The binder covers a largely hydrophobic surface on a cell division inhibitor from Roseivirga: a helical stretch rich in leucine, methionine and aromatic residues, bordered by loops that present phenylalanine and proline.

Target sequence: MHVKVTTEVRQSLAQVKAGFNEDLFLKLNPPFPSVSLLRFDGCLKGDLVELLLDFKVGKQKWVSEITYDNETPDRFEFIDEGIVLPFPFRFWKHHHILIGNADGCQIVDSIEYKANNKMMTVLLYPLLFLQFVYRKPIYKRVFK

Starting minibinder, 66 residues: NLLGESGELEREIMFVADMQKKQVSYFRANGRFDLVDEFVSPVREIFKDSKEKEIMEKVLAYVLAD

Here is the predicted structure of the unmutated complex.
């Protein structure tokens, strides 16, 4: 199943790309579950990202690998793919796209995911949609 | 039980629904009713012709309740 959220910001592609760092990803953390960033190598192919999610009833790891990155004069993109996923996820592919334009930059979060069954995949959609909508005001503030 | 289900499936559904309810409560407490309203219409549109529509509407009702 697929979630796509697009955010317009005022900073240039180069500025936004430079800002896709550990500090940004800490600011993007949801209010819950509590998320600890255990490892952040960067946004280039081969880089690893490790999260610890605290659901109070238990802790779960989320480990992703950057499997693709590409840069052109007007676009930067990378893909993170889940290696270790929290319940109920079985597949996670997050396509990050930065697109430069005359007014600044467009940030695209394009997620493909699958849960342990179809019902759970469907029930996760509103959770994920709201989580990525939550990022929009953060991006706009950081890249004002 | 919220959905008339029992056992493992109900527990899995309620885990996700409880997380969604916490998200909604957080946004309301911080005055972000705009973000809450922004997700309901896309969700309903996705499920309008789905066999899961009835379950999704029950979950939304639970999630949006105070």
């Amino acid at each position: 199943m697929h979630v796509k959220v697009t955010t317009e910001v005022r900073q240039s592609l180069a500025q936004v790309k430079a800002g896709f760092n550990e500090d940004l990803f800490l600011k993007l953390n949801p209010p819950f579950p509590s998320v600890s960033l255990l490892r952040f190598d960067g946004c280039l192919k081969g880089d690893l990202v490790e999260l610890l999610l605290d659901f109070k009833v238990g802790k779960q790891k989320w480990v992703s690998e950057i499997t693709y990155d590409n840069e052109t004069p007007d676009r930067f993109e990378f893909i993170d793919e889940g290696i270790v996923l929290p319940f109920p996820f079985r597949f996670w592919k997050h396509h990050h796209i930065l697109i430069g334009n005359a007014d600044g930059c467009q940030i695209v979060d394009s997620i493909e995911y699958k849960a342990n069954n179809k019902m759970m995949t469907v029930l996760l959609y509103p959770l994920l949609f709201l989580q990525f909508v939550y990022r929009k005001p953060i991006y706009k503030r950081v890249f004002k | 039980n919220l959905l008339g289900e029992s056992g493992e499936l109900e527990r899995e559904i309620m885990f996700v629904a409880d997380m969604q309810k916490k998200q909604v409560s957080y946004f309301r407490a911080n005055g972000r009713f705009d973000l809450v309203d922004e997700f309901v219409s896309p969700v309903r549109e996705i499920f309008k012709d789905s066999k899961e529509k009835e379950i999704m509407e029950k979950v939304l009702a639970y999630v949006l309740a105070d």

The binder's first helix lies across target L123 and L127 and reaches the loop residues F32, F55 and F87. Its second helix covers target Y125, P126, F129 and V133, and its third meets M119, V122 and L123. All structures and binding outcomes here are computational estimates, and none has been measured. Each step alters the template, meaning the best design so far.

## Step 1: Y26E+M56W

Y26E+M56W is predicted to weaken binding greatly, and the template stays. Binder Y26 rests on target P31, and binder M56 on V122, L123 and P126. The variant cannot be placed reliably. Either the new charge beside a proline or the bulky indole against the helix could be responsible.

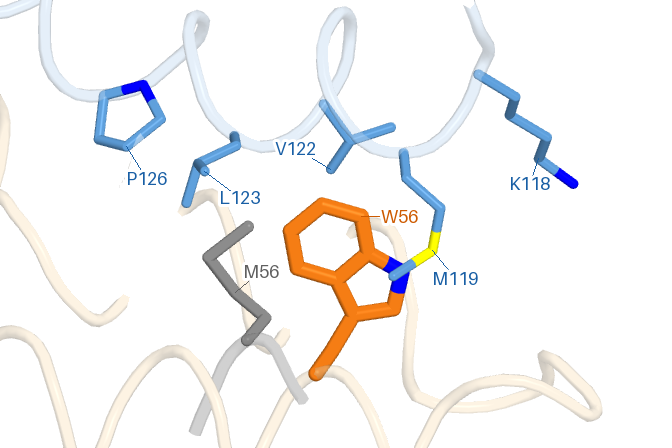
M56W near target V122, L123 and P126, with the old side chain gray, the new one orange and target residues blue. Each close-up shows one of several predicted models, with close polar atoms joined by dashes; the description keeps to bonds found in a majority of the models.

## Step 2: V59I

Weaker binding is predicted for V59I, so valine remains. Both side chains reach from the third helix to target L123. Elsewhere some contacts form and others lapse, including that of binder M19 with target F32, but these shifts offer no clear explanation.

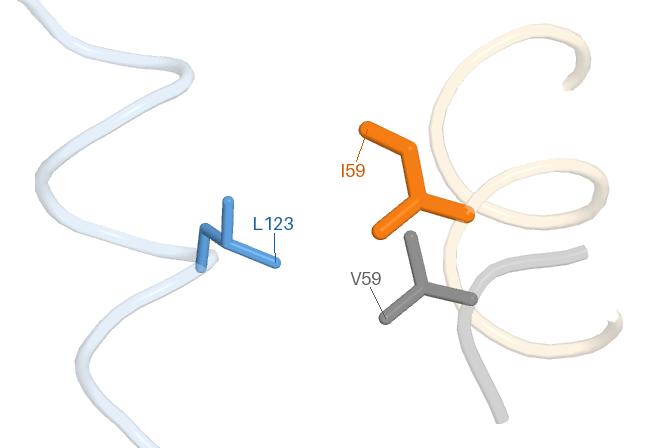
V59I beside target L123.

## Step 3: Q20H

Q20H is expected to weaken binding and is dropped. Histidine keeps this first-helix position against target P126 and L127 and adds hydrogen bonding to the backbone of L123 and L127. The contacts do not explain the loss, though in general a hydrogen bond must repay the cost of displacing water.

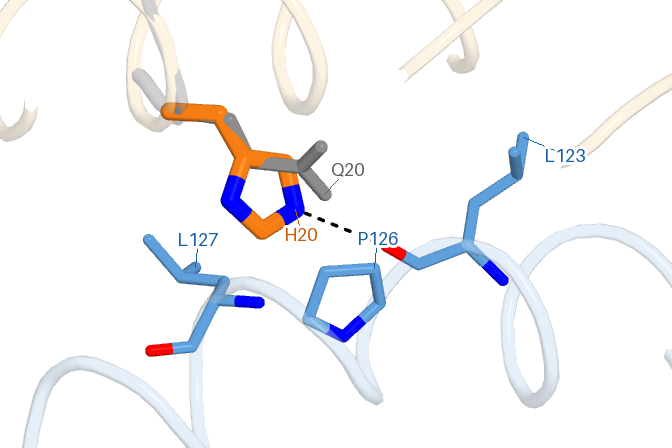
Q20H with target L123, P126 and L127.

## Step 4: F27I+M56E

F27I+M56E leaves predicted binding about the same and is not carried forward. Isoleucine retains the phenylalanine's contacts with target L130 and Y134, while glutamate only grazes V122, L123 and P126. The methionine's packing may be dispensable, unless other changes compensate for it.

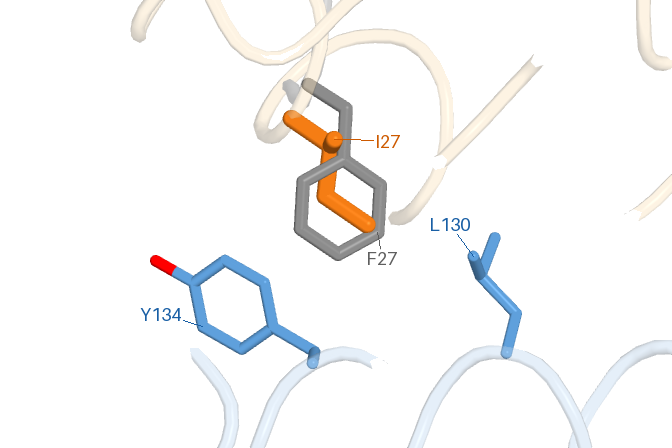
F27I against target L130 and Y134.

## Step 5: E12L+V16F

With E12L+V16F, binding is predicted to weaken, and neither is kept. Leucine touches target F87 and M120 as glutamate does. Phenylalanine keeps L124 but trades M120 and L123 for P88 and L127. Binder F15, K22 and Y26 all lose loop contacts, suggesting that added bulk displaces the first helix.

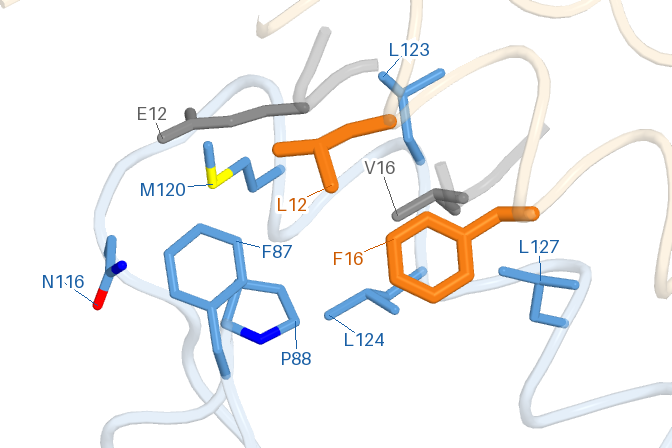
E12L+V16F among target F87, P88, M120, L123, L124 and L127.

## Step 6: I46W

Little change in binding is predicted for I46W, and the template stands. Tryptophan, on the second helix, leaves target Y125 for M1 and V122, while neighboring binder F47 loses M1. The larger ring appears to redistribute packing without improving it.

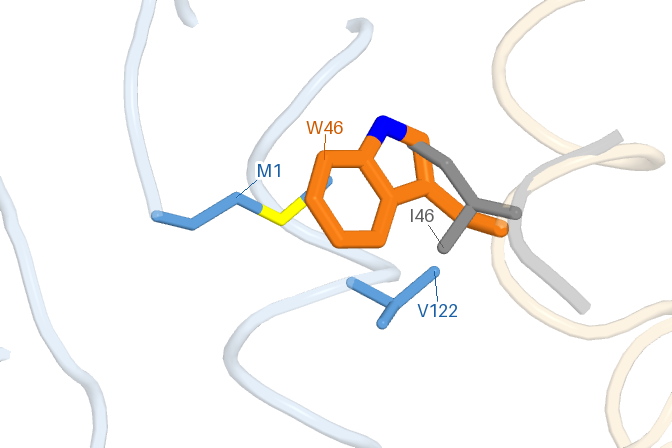
I46W near target M1 and V122, with the old binder laid onto the new pose.

## Step 7: M19I

M19I is predicted to strengthen binding and enters the template. Like methionine, isoleucine sits among target F32, F55 and L127, where the loops meet the helix. Its less flexible side chain may fill this site with a smaller loss of freedom. Nearby, binder V16 gains target P88, and binder Q20 hydrogen-bonds to the backbone of P126.

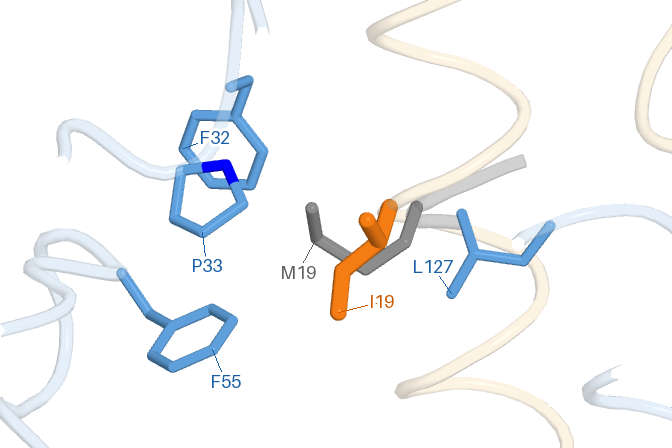
M19I among target F32, F55 and L127.

## Step 8: Q23Y

Q23Y weakens predicted binding and is set aside. Tyrosine preserves the glutamine's hydrogen bond to the backbone of target F32, adds another to Q131, and lies against P31, F32 and L127. However, binder Q20 loses target P126 and binder F27 loses P31, so accommodating the ring may cost its first-helix neighbors their fit.

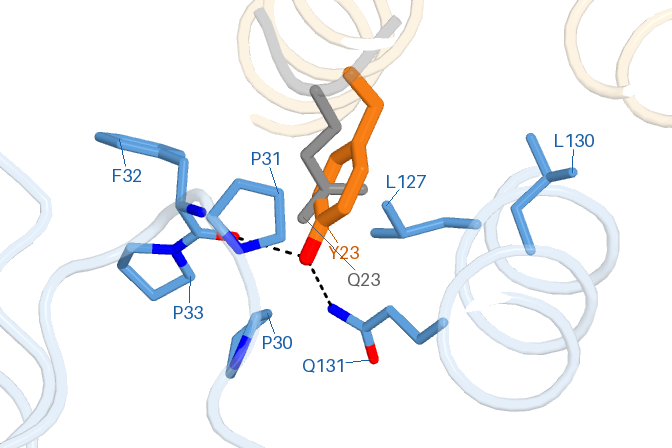
Q23Y with target P31, F32, L127 and Q131.

## Step 9: E12K+F27W

A large weakening of binding is predicted for E12K+F27W, which is discarded. In the template, binder E12 hydrogen-bonds to target N116 and leans on F87 and M120, while binder F27 fits among P31, L130 and Y134. No dependable arrangement emerges for the variant, leaving charge reversal and ring enlargement both under suspicion.

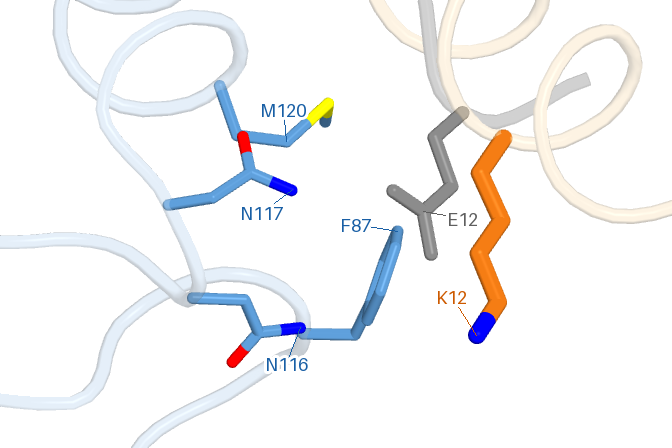
E12K near target F87, N116 and M120.

## Step 10: E5L

E5L is predicted to weaken binding, so glutamate stays. This binder loop residue only brushes target M119, and leucine finds no lasting partner. Binder E12, L35 and E38 also lose contacts. A hydrophobic side chain presumably offers little where it has no surface to bury against.

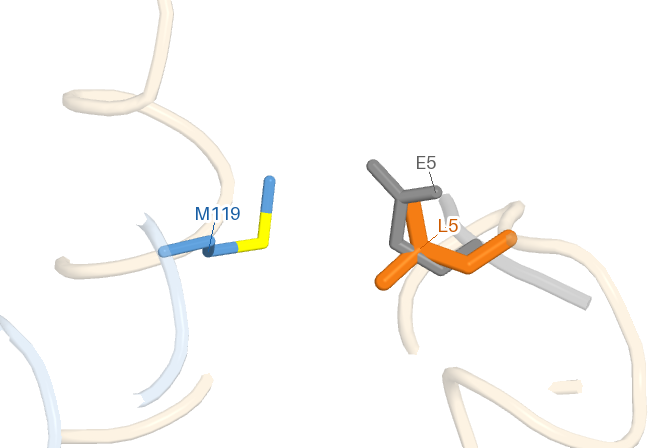
E5L near target M119.

## Step 11: I19R+F39M

Binding is expected to weaken sharply with I19R+F39M, and the template is unchanged. Binder I19 lies among target F32, F55 and L127, and binder F39 covers P126, F129 and L130. The variant has no trustworthy placement. Burying arginine's charge is a plausible cause, but the lost aromatic ring may also matter.

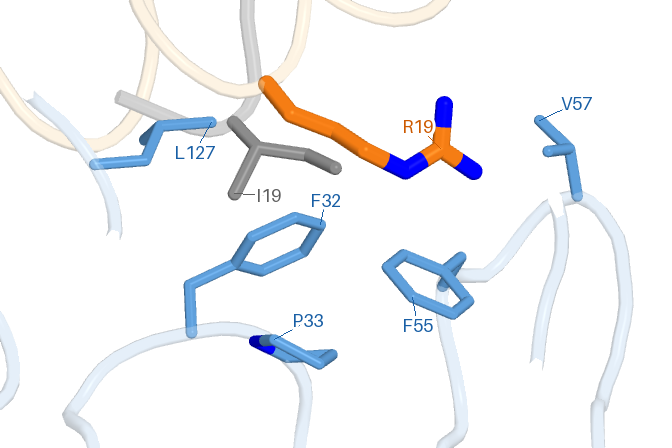
I19R among target F32, F55 and L127.

## Step 12: F15H

F15H is predicted to weaken binding greatly and is rejected. Phenylalanine on the first helix joins target F55 and F87 in an aromatic cluster, whereas histidine holds no stable contact. Its smaller, more polar ring is probably a poor match for this nonpolar patch.

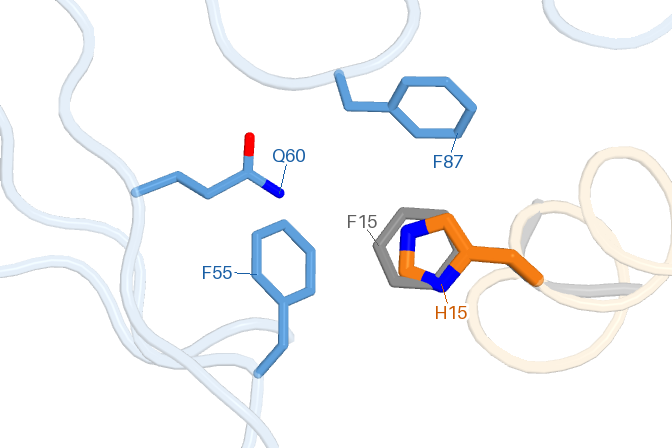
F15H beside target F55 and F87.

## Step 13: V24L

For V24L the prediction is weaker binding, and valine is retained. Leucine settles against target L130, which valine scarcely reaches. Yet binder E12 loses its hydrogen bond to target N116, and binder L35 and E38 part from P137 and V133, respectively. The local gain may come at the expense of the overall fit.

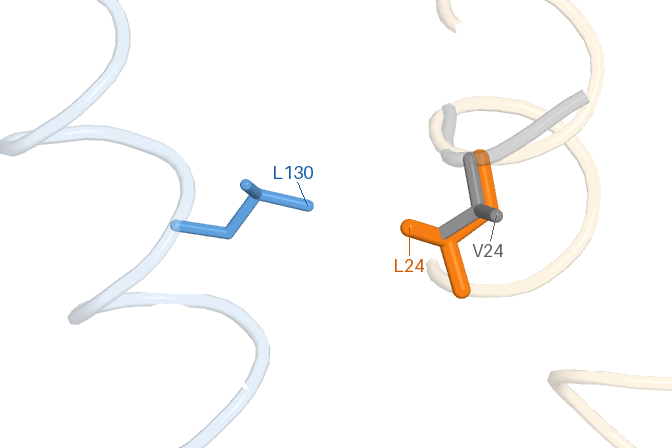
V24L beside target L130.

## Step 14: P42H

P42H is predicted to strengthen binding greatly and joins the template. Proline touches target F129; histidine keeps that contact while lying against Y125 and hydrogen-bonding to it. A polar ring suits tyrosine, which offers both an aromatic face and a hydroxyl. Removing proline may also steady the binder's second helix.

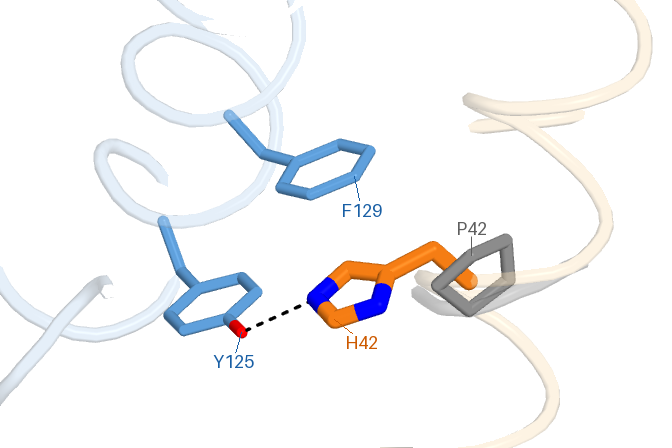
P42H with target Y125 and F129.

## Step 15: V59M

Predicted binding is essentially unchanged by V59M, which is not adopted. Methionine reaches target L123, now almost beyond the valine's range. Taken with V59I, this suggests that a larger side chain here has little to offer.

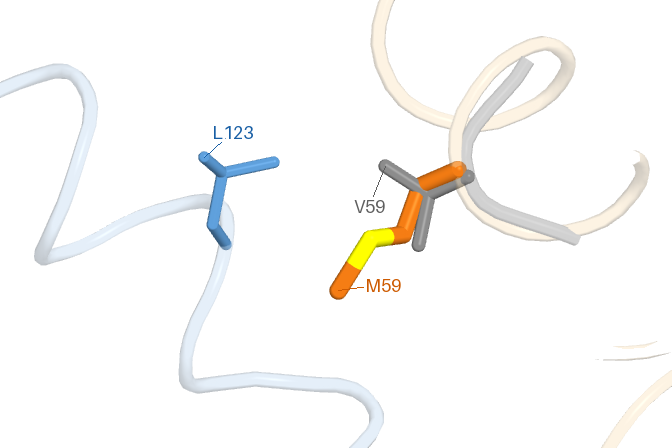
V59M beside target L123.

## Step 16: I13A+Q23Y

Stronger binding is predicted for I13A+Q23Y, and both pass into the template. Alanine gives up the isoleucine's packing against target M119 and L123, while binder L3 and L9 take up M119. Tyrosine exchanges the hydrogen bond to the F32 backbone for broad contact with target P30, P31, L127, L130, Q131 and Y134.

Q23Y alone weakens predicted binding in step 8, so context seems to matter. Alanine may let the first helix settle around the ring, but the template now also carries H42, and I13A is never tested alone.

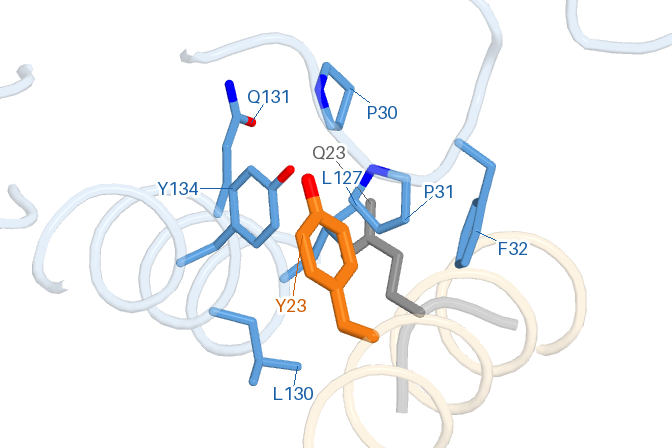
Q23Y among target P30, P31, L127, L130, Q131 and Y134.

## Step 17: I19Q

I19Q has no clear effect on predicted binding, and isoleucine stays. Glutamine keeps target L127 but loses F32. A neutral polar residue thus seems tolerable in this template, perhaps because binder Y23, one turn away, now covers the adjoining surface.

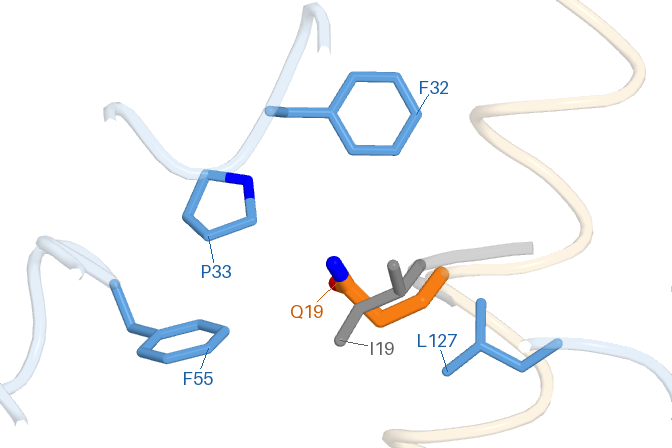
I19Q near target F32, F55 and L127.

## Step 18: Q20M+F47W

With Q20M+F47W, predicted binding holds level, and the template is kept. Methionine meets target P126, L127 and L130 just as glutamine does, and tryptophan inherits the phenylalanine's contacts with M1, V122 and Y125. Unchanged partners are consistent with the unchanged outcome.

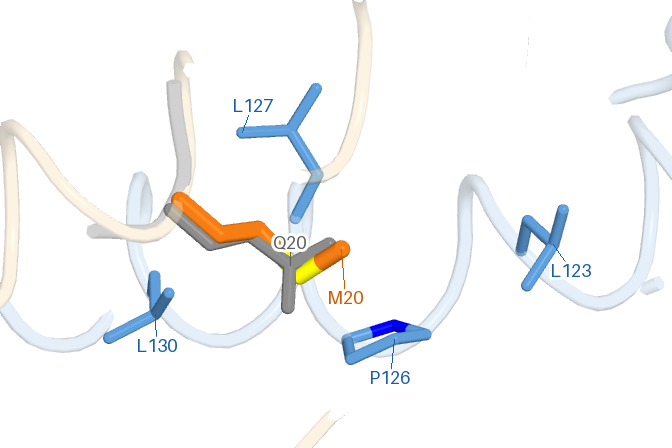
Q20M against target P126, L127 and L130.

## Step 19: R32K+E52S

R32K+E52S is predicted to make little difference to binding and is left out. In the binder's loop, arginine and lysine alike only skim target P137. On the third helix, serine largely gives up the glutamate's contact with V122. Both positions appear peripheral.

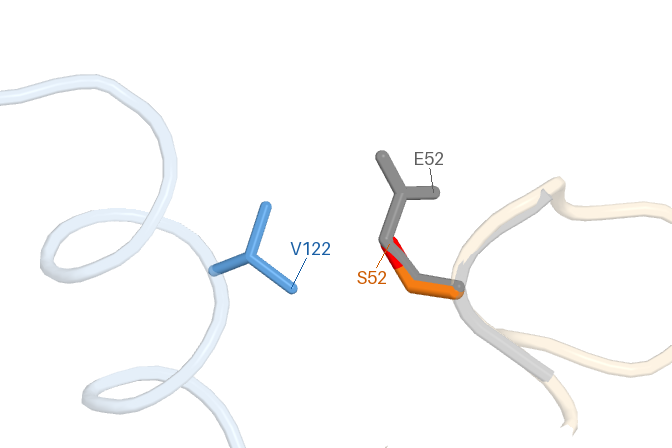
E52S beside target V122.

## The final template

The best design combines I13A+M19I+Q23Y+P42H. It is predicted to bind far more strongly than the start, with a confidently modelled interface.

Final sequence: NLLGESGELEREAMFVADIQKKYVSYFRANGRFDLVDEFVSHVREIFKDSKEKEIMEKVLAYVLAD

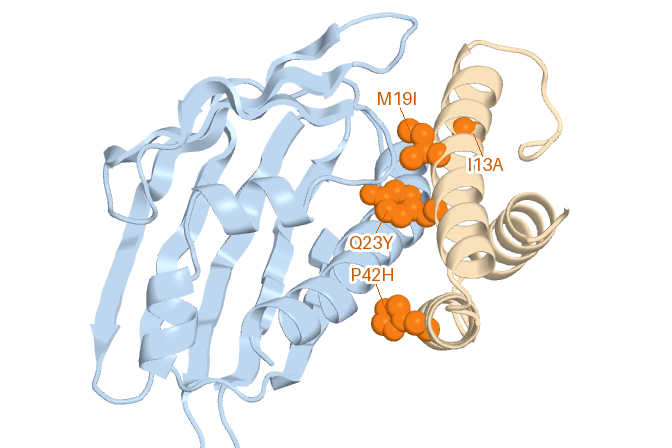
The final complex, with the target pale blue, the binder pale orange and side chains that differ from the start as orange spheres.

The predictions favor a mostly nonpolar first helix spanning the target's loops and helix. Binder position 15 wants phenylalanine against target F55. Position 19 does better with isoleucine than methionine near F32 and L127, although glutamine serves in the final setting. Tyrosine at 23 is favored in the company of A13 and H42. On the second helix, histidine at 42, against target Y125 and F129, gives the largest predicted gain.

Binder V16, F27 and F39 supply further hydrophobic contact, though their roles are probed only in paired substitutions. The predictions argue against histidine at 15 or 20, leucine at 5 or 24, isoleucine at 59 and, less certainly, a charge at 19. Extra bulk at 46, 47 or 59 brings no predicted benefit: this surface appears to favor side chains that fit without unseating their neighbors.